# Nanobody mutations at the surface of a THUMP domain

The target is the THUMP domain of tRNA (guanine(6)-N2)-methyltransferase from Methanocaldococcus jannaschii: KLIPKINYLSRTIERMNILLHREEIPNIALDDIYKRVYNIDWTEWIKENQSFAIRPLRAGEHNFTSIDIGRVAGEAVIKSYQRDKNIRLKVNLDEPDVIVRVEVIFDELIVGIDT

The starting binder is a nanobody: EVQLVESGGGVVQPGGSLRLSCAASGFTVSISEMYWYRQAAGIERELIASIDIGGYTTYVDSVKGRFTISRDNSENTMYLQMNSLRAEDTGLYYCAKSAGLFGFDPSGGFIGGIVWGQGTLVTVSS

Predicted complex (target, then binder):
């Protein structure tokens, strides 16, 4: 039986669950997701030499999938970073330095990072 | 290892029915977002149906009302019930699952962990 101390690694949990954006968007669409993710200052959270990946999650009735979320969110992060630093971020699906969580739960958008 | 194996395809007359199966290993179907795609000759693979982690289903207009996704926890299998089949439903049918992490490279396009089955052929012929 795991001891609560393993979950005490709150520093680790905090690093894995840093909340960057949370918003209720009625009739949320992919464009809404792109705009919000694009407007986050990713230079504060991802260093130029770090890689990232998107972990999408979707629950509820939508006309898009979590695959679609992954596509638009990934584009948004890359384009946002390119705008601010003129550098193309590295993507690594095996061992990313930063995992960007993009969750759409019914009409609520939640964007965070795990490190 | 995550694997998906489709079965149940075959030849059927217009108006007929088929049930496709997607047997999964390496993960639990009942708590996963999963998809059905189809690919007609000369056309890109298209998403036709999905089921989310809570069981909510979504269908493209061309199959809505005719196709139904379901899951069987005891068999770790997803199904696609296809009714009122039409000639334009002919194609290879794939089940798919997100591998959980996705990326996008503007110069190289979509980079995603999508796990595909090998496909099962459905032919609707008069």
């Amino acid at each position: 039986k795991l001891i609560p101390k393993i979950n005490y690694l709150s520093r680790t949990i905090e690093r894995m669950n840093i909340l960057l954006h949370r918003e209720e968007i009625p009739n949320i669409a992919l464009d809404d997701i792109y705009k919000r993710v694009y407007n986050i200052d990713w230079t504060e959270w991802i260093k130029e030499n770090q890689s990232f990946a998107i972990r999408p999650l979707r629950a509820g009735e939508h006309n898009f999938t979590s695959i679609d979320i992954g596509r638009v969110a990934g584009e948004a992060v890359i384009k946002s970073y390119q705008r601010d630093k003129n550098i193309r971020l590295k993507v690594n699906l095996d061992e990313p330095d930063v995992i960007v969580r993009v969750e759409v739960i019914f009409d609520e958008l939640i964007v965070g990072i795990d490190t | 290892e995550v694997q998906l194996v489709e079965s149940g395809g075959g030849v059927v007359q217009p108006g007929g029915s088929l049930r496709l199966s997607c047997a999964a290993s390496g993960f639990t179907v009942s708590i996963s977002e999963m998809y059905w795609y189809r690919q007609a000759a000369g056309i890109e693979r298209e998403l036709i149906a999905s089921i989310d982690i809570g069981g909510y289903t979504t269908y493209v207009d061309s199959v809505k009302g005719r196709f139904t996704i379901s899951r069987d926890n005891s068999e770790n299998t997803m199904y696609l019930q296809m009714n009122s089949l039409r000639a334009e439903d002919t194609g290879l049918y794939y089940c798919a699952k997100s591998a959980g992490l996705f990326g996008f490279d503007p110069s190289g396009g979509f980079i995603g962990g999508i796990v595909w089955g090998q496909g099962t052929l459905v032919t609707v012929s008069s």

The site spans a target strand (A53 to A59), the following loop, a helix (S66 to I78) and a loop around L93. Both chains are numbered sequentially, without an antibody numbering scheme. All structures and binding effects described here are computed, not measured. Each mutant is built on the baseline, the best binder so far.

## The rim and the CDR3 hydrophobic patch

The first mutant combines G54A in CDR2 with G113K in CDR3, replacing glycines that have no stable target contact. Against the starting design, the pair is predicted to make a better binder, and it becomes the baseline. A54 rests against target Y8 and K113 forms a salt bridge with target D94. Either could outweigh the loss of binder T58's hydrogen bond to target H62.

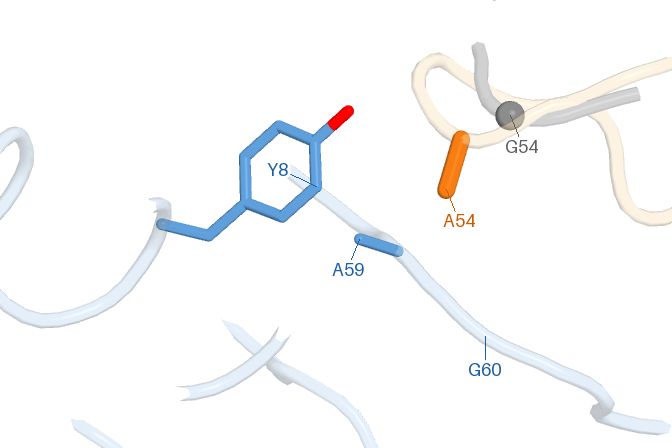
G54A beside target Y8, A59 and G60, with the old side chain gray, the new one orange and target residues blue. Each close-up shows one of several predicted models, with close polar atoms joined by dashes; the description keeps to bonds found in a majority of the models.

F102Y and F104D alter two rings on the target helix: F102 touches target P56, I67 and G70, and F104 covers G74, E75 and I78. The mutant is predicted to grip less firmly than the baseline. Y102 preserves its contacts, but D104 keeps only I78, suggesting a cost to placing a small acid near target E75.

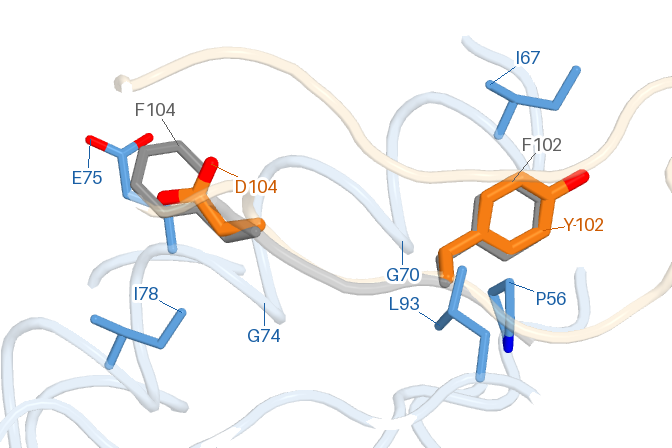
F102Y and F104D among target P56, I67, G70, G74, E75 and I78.

L101Q changes a leucine lying against target A53, R55, L93 and P96, while F104R replaces the ring on the helix. With both in place, modelled binding is far looser. No reliable pose emerges, perhaps because two hydrophobic anchors turn polar at once.

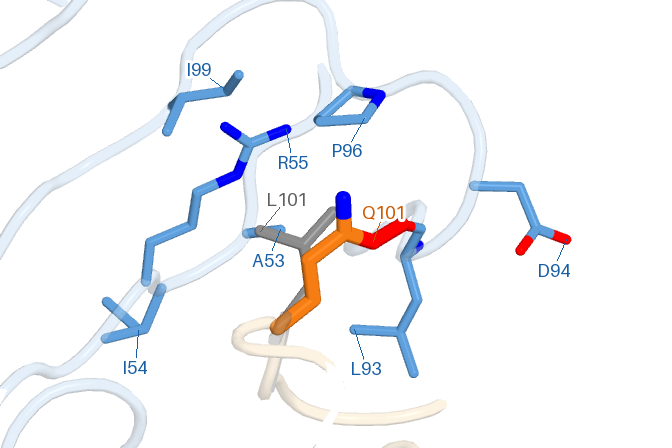
L101Q near target A53, R55, L93 and P96.

## The strand and the helix

I53F enlarges a CDR2 residue touching target Y8, L57 and A59, and G112Y replaces a glycine grazing target L93. The prediction is that they weaken binding. F53 loses the A59 contact and a backbone hydrogen bond to Y8, while Y112 gains nothing, so the rings may add bulk without fitting.

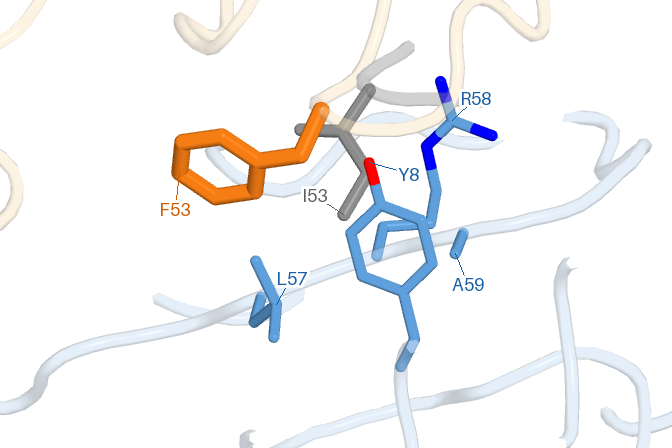
I53F beside target Y8, L57, R58 and A59.

E33N is paired with F104N at the helix. Binder E33, in CDR1, forms a salt bridge with target R58 and hydrogen bonds with the side chain and backbone of target S66. Against the baseline, the mutant is predicted to be a far poorer binder. Its placement is uncertain, but losing both a charge pair and an aromatic surface is a plausible cause.

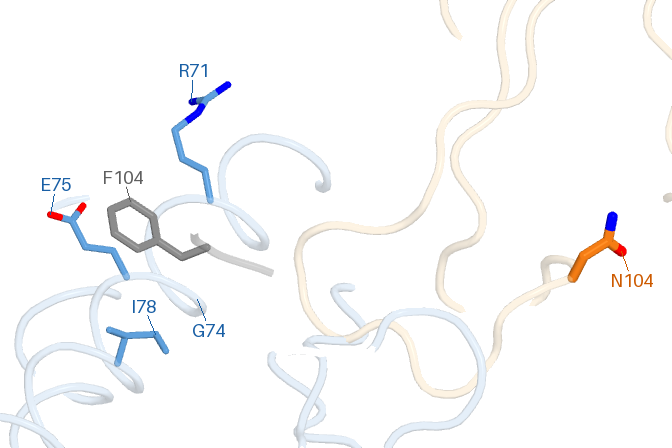
F104N, overlaid on the baseline pose, with target R71, G74, E75 and I78.

G100S replaces a glycine skimming target I54, R55 and P56, and P106S a binder proline resting on target R88. The mutant is expected to grip about as firmly as the baseline and is not kept. S100 stays marginal and S106 only brushes R88, though a new backbone hydrogen bond from binder D105 to R88 may compensate.

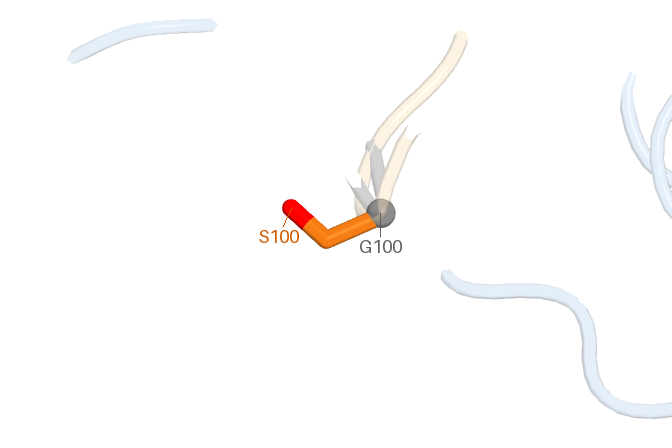
G100S, with no target residue close enough to draw.

A54H changes the alanine against target Y8, and F104R the ring over target G74, E75 and I78. With these mutations, computed binding is looser. H54 still meets Y8, and R104 forms a salt bridge with E75 but leaves G74. Binder D52 also loses its salt bridge to target R58, so the new charge pair apparently fails to repay the losses.

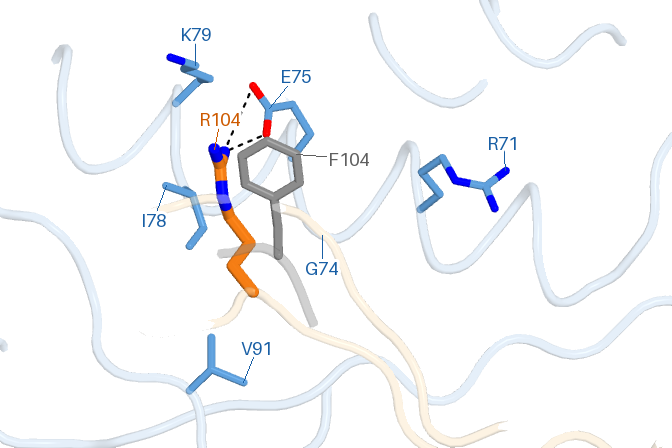
F104R among target R71, G74, E75 and I78.

I53M alters the contact with target Y8, L57 and A59, and F102H that with target P56, I67 and G70. The expectation is that binding stays about the same, and the baseline stands. M53 loses the hydrogen bond to Y8 but reaches target R58. H102 keeps its packing and its backbone hydrogen bond to target I54, suggesting that another ring can serve here.

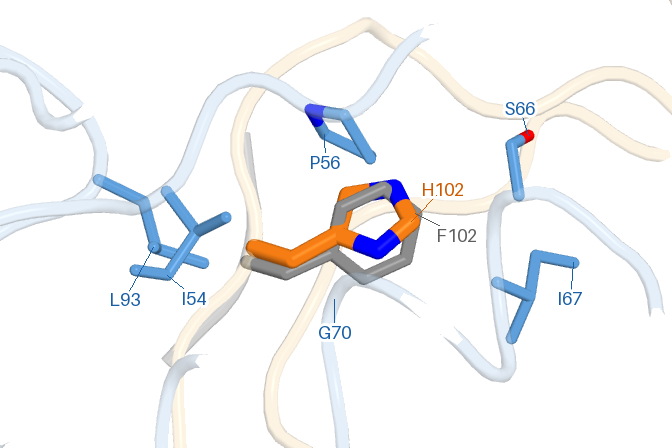
F102H beside target I54, P56, I67 and G70.

G100I adds bulk where glycine skims the target strand, and F104D again replaces the ring on the helix. Relative to the baseline, the pair is predicted to give a poorer binder. I100 meets target R55, while D104 leaves the helix for target V91 and a salt bridge with R88. Binder F110 and I111 lose target I67 and L93 respectively, which points to wider disruption of CDR3 packing.

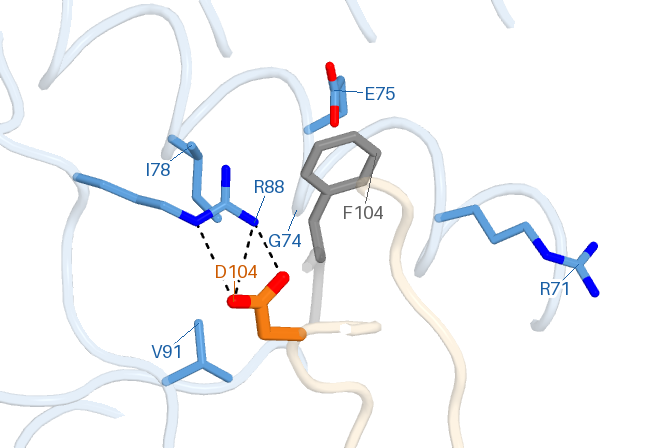
F104D with target G74, E75, I78, R88 and V91.

## In and around the contact loops

V29I and A99L enlarge two residues with no lasting target contact. The resulting binder is predicted to grip more firmly and becomes the baseline. Neither new side chain engages the target, although binder E33 now touches target T65. Better internal support of the loops is possible, but the contacts do not establish it.

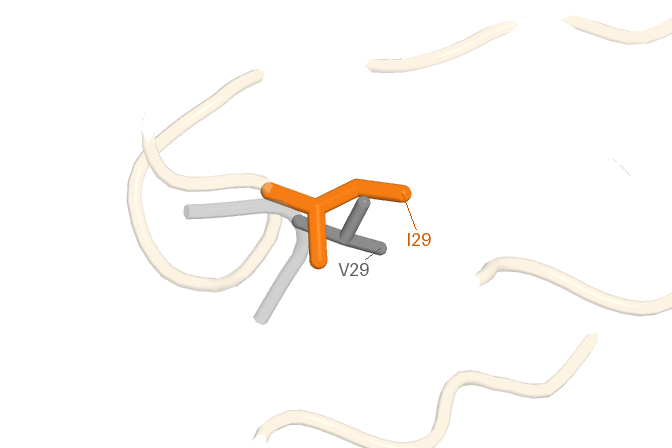
V29I, with no target residue within drawing range.

E33H replaces the partner of target R58, T65 and S66, and G103I a glycine grazing target V91 and L93. Once both are introduced, the nanobody is expected to bind far more loosely. The complex cannot be modelled reliably. Loss of the acid is a likely contributor, though isoleucine could also strain CDR3.

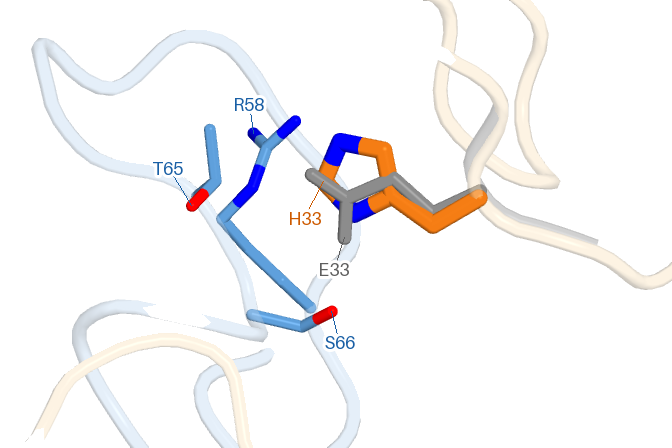
E33H, overlaid on the baseline pose, with target R58, T65 and S66.

D52G removes an acid that pairs with target R58 and hydrogen bonds to the G60 backbone, while F110R replaces a ring against target I67 and R71. The prediction is much weaker binding. G52 has no stable contact and R110 merely brushes target L93. The binder probably loses its hold on both strand and helix, and target R71 may repel the arginine.

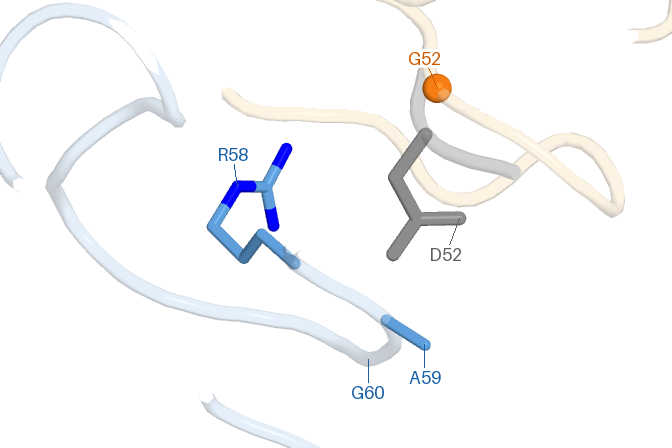
D52G beside target R58, A59 and G60.

I31S in CDR1 and G109R in CDR3 change residues that do not consistently touch the target. Against the baseline, they are predicted to make a far better binder, and both are carried forward. Neither new residue makes a stable contact, but binder F104 gains target R71 and F110 gains target G70. Those contacts also appear in mutants that do not improve, so the large gain remains unexplained.

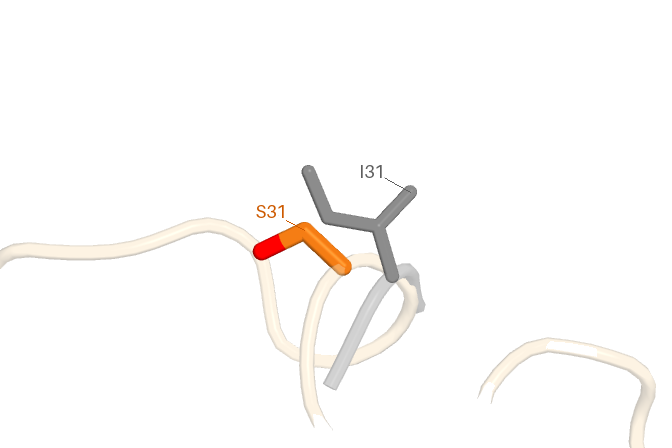
I31S, with no target residue near enough to show.

## The L93 loop and the R58 region

Y56F removes a hydroxyl from the ring against target G60, E61 and F106, and L101Y enlarges the leucine against target A53, R55, L93 and P96. The mutant's computed grip roughly matches the baseline's, and it is not kept. F56 retains its contacts, while Y101 trades target P96 for I99 and hydrogen bonds to R55. Both sites seem to accept another large, mostly nonpolar side chain.

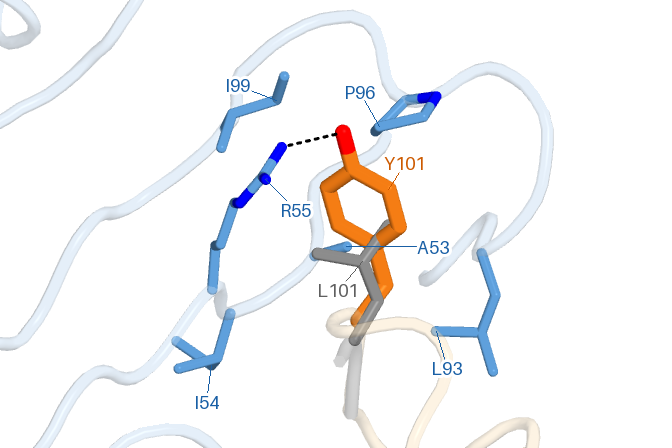
L101Y among target A53, R55, L93, P96 and I99.

F102M replaces the ring against target P56, I67 and G70, and G103R the glycine near target V91 and L93. With the pair in place, predicted binding is looser. M102 keeps its contacts and R103 hydrogen bonds to the target backbone from N92 to D94, but binder L101 loses L93. The new bonds may not offset losing the ring or glycine's flexibility.

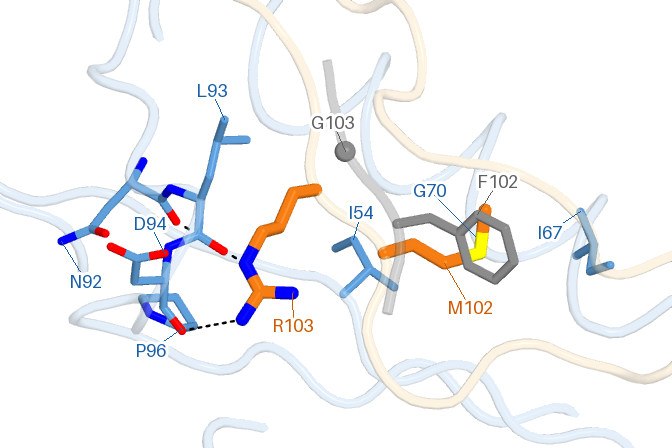
F102M and G103R with target I54, I67, G70, N92, L93 and D94.

S31I restores isoleucine at a position without stable contacts, and I111D replaces a side chain resting on target L93. Together they are expected to weaken binding greatly. I31 still makes no lasting contact, and D111 only grazes L93. An acid suits that leucine poorly, but undoing part of the earlier improvement may also matter.

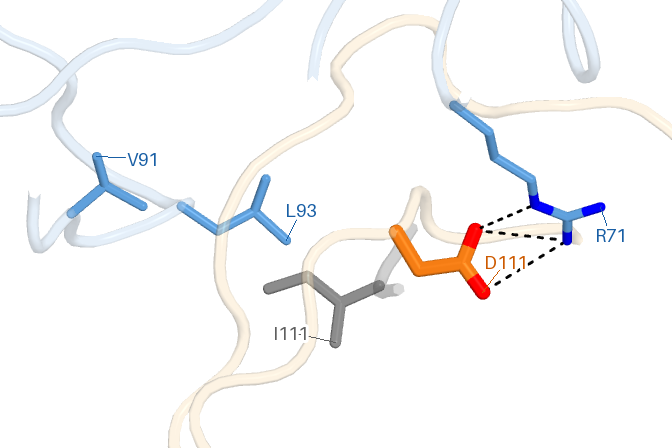
I111D near target R71, V91 and L93.

E33P replaces the acid bonded to target R58 and S66, and G112D the glycine grazing target L93. Compared with the baseline, the mutant is predicted to be a far poorer binder. P33 scarcely reaches S66 and D112 adds no contact. Proline cannot supply glutamate's salt bridge or hydrogen bonds, which probably explains much of the loss.

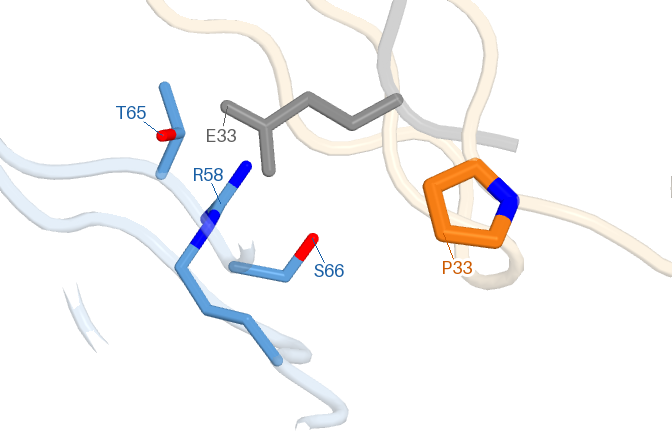
E33P beside target R58, T65 and S66.

## The whole interface

The best design carries V29I, I31S, G54A, A99L, G109R and G113K, and is predicted to bind far better than the start, with a confidently modelled interface: EVQLVESGGGVVQPGGSLRLSCAASGFTISSSEMYWYRQAAGIERELIASIDIAGYTTYVDSVKGRFTISRDNSENTMYLQMNSLRAEDTGLYYCAKSLGLFGFDPSGRFIGKIVWGQGTLVTVSS

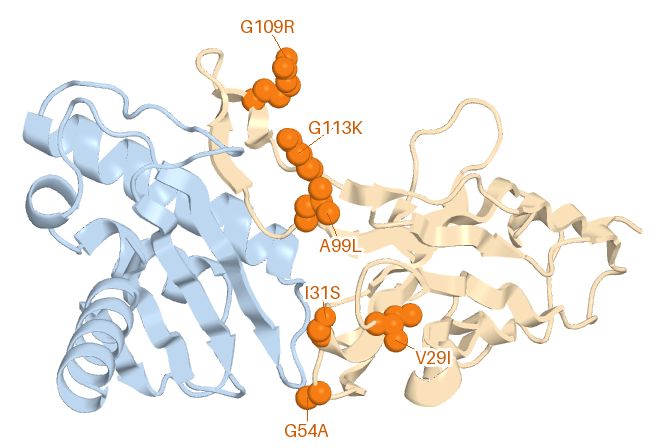
The final complex, with the target pale blue, the binder pale orange and side chains that differ from the start as orange spheres.

Because the mutations come in pairs, preferences at single positions are inferences. The predictions favor acids at binder positions 33 and 52 around target R58, with binder Y35, never varied, also bonding to target S66. They favor phenylalanines at 104 and 110 along the target helix, rings at 56 and 102, and large hydrophobic side chains at 101 and 111 against target L93. At the rim, they favor an aliphatic residue at 53, alanine at 54 and lysine at 113 opposite target D94. Away from direct contact, they favor binder I29 with L99, and S31 with R109.

The changes to avoid are removing either acid and putting charged or amide side chains into the CDR3 hydrophobic patch. At position 104, even mutants that gain a salt bridge are predicted to bind less well.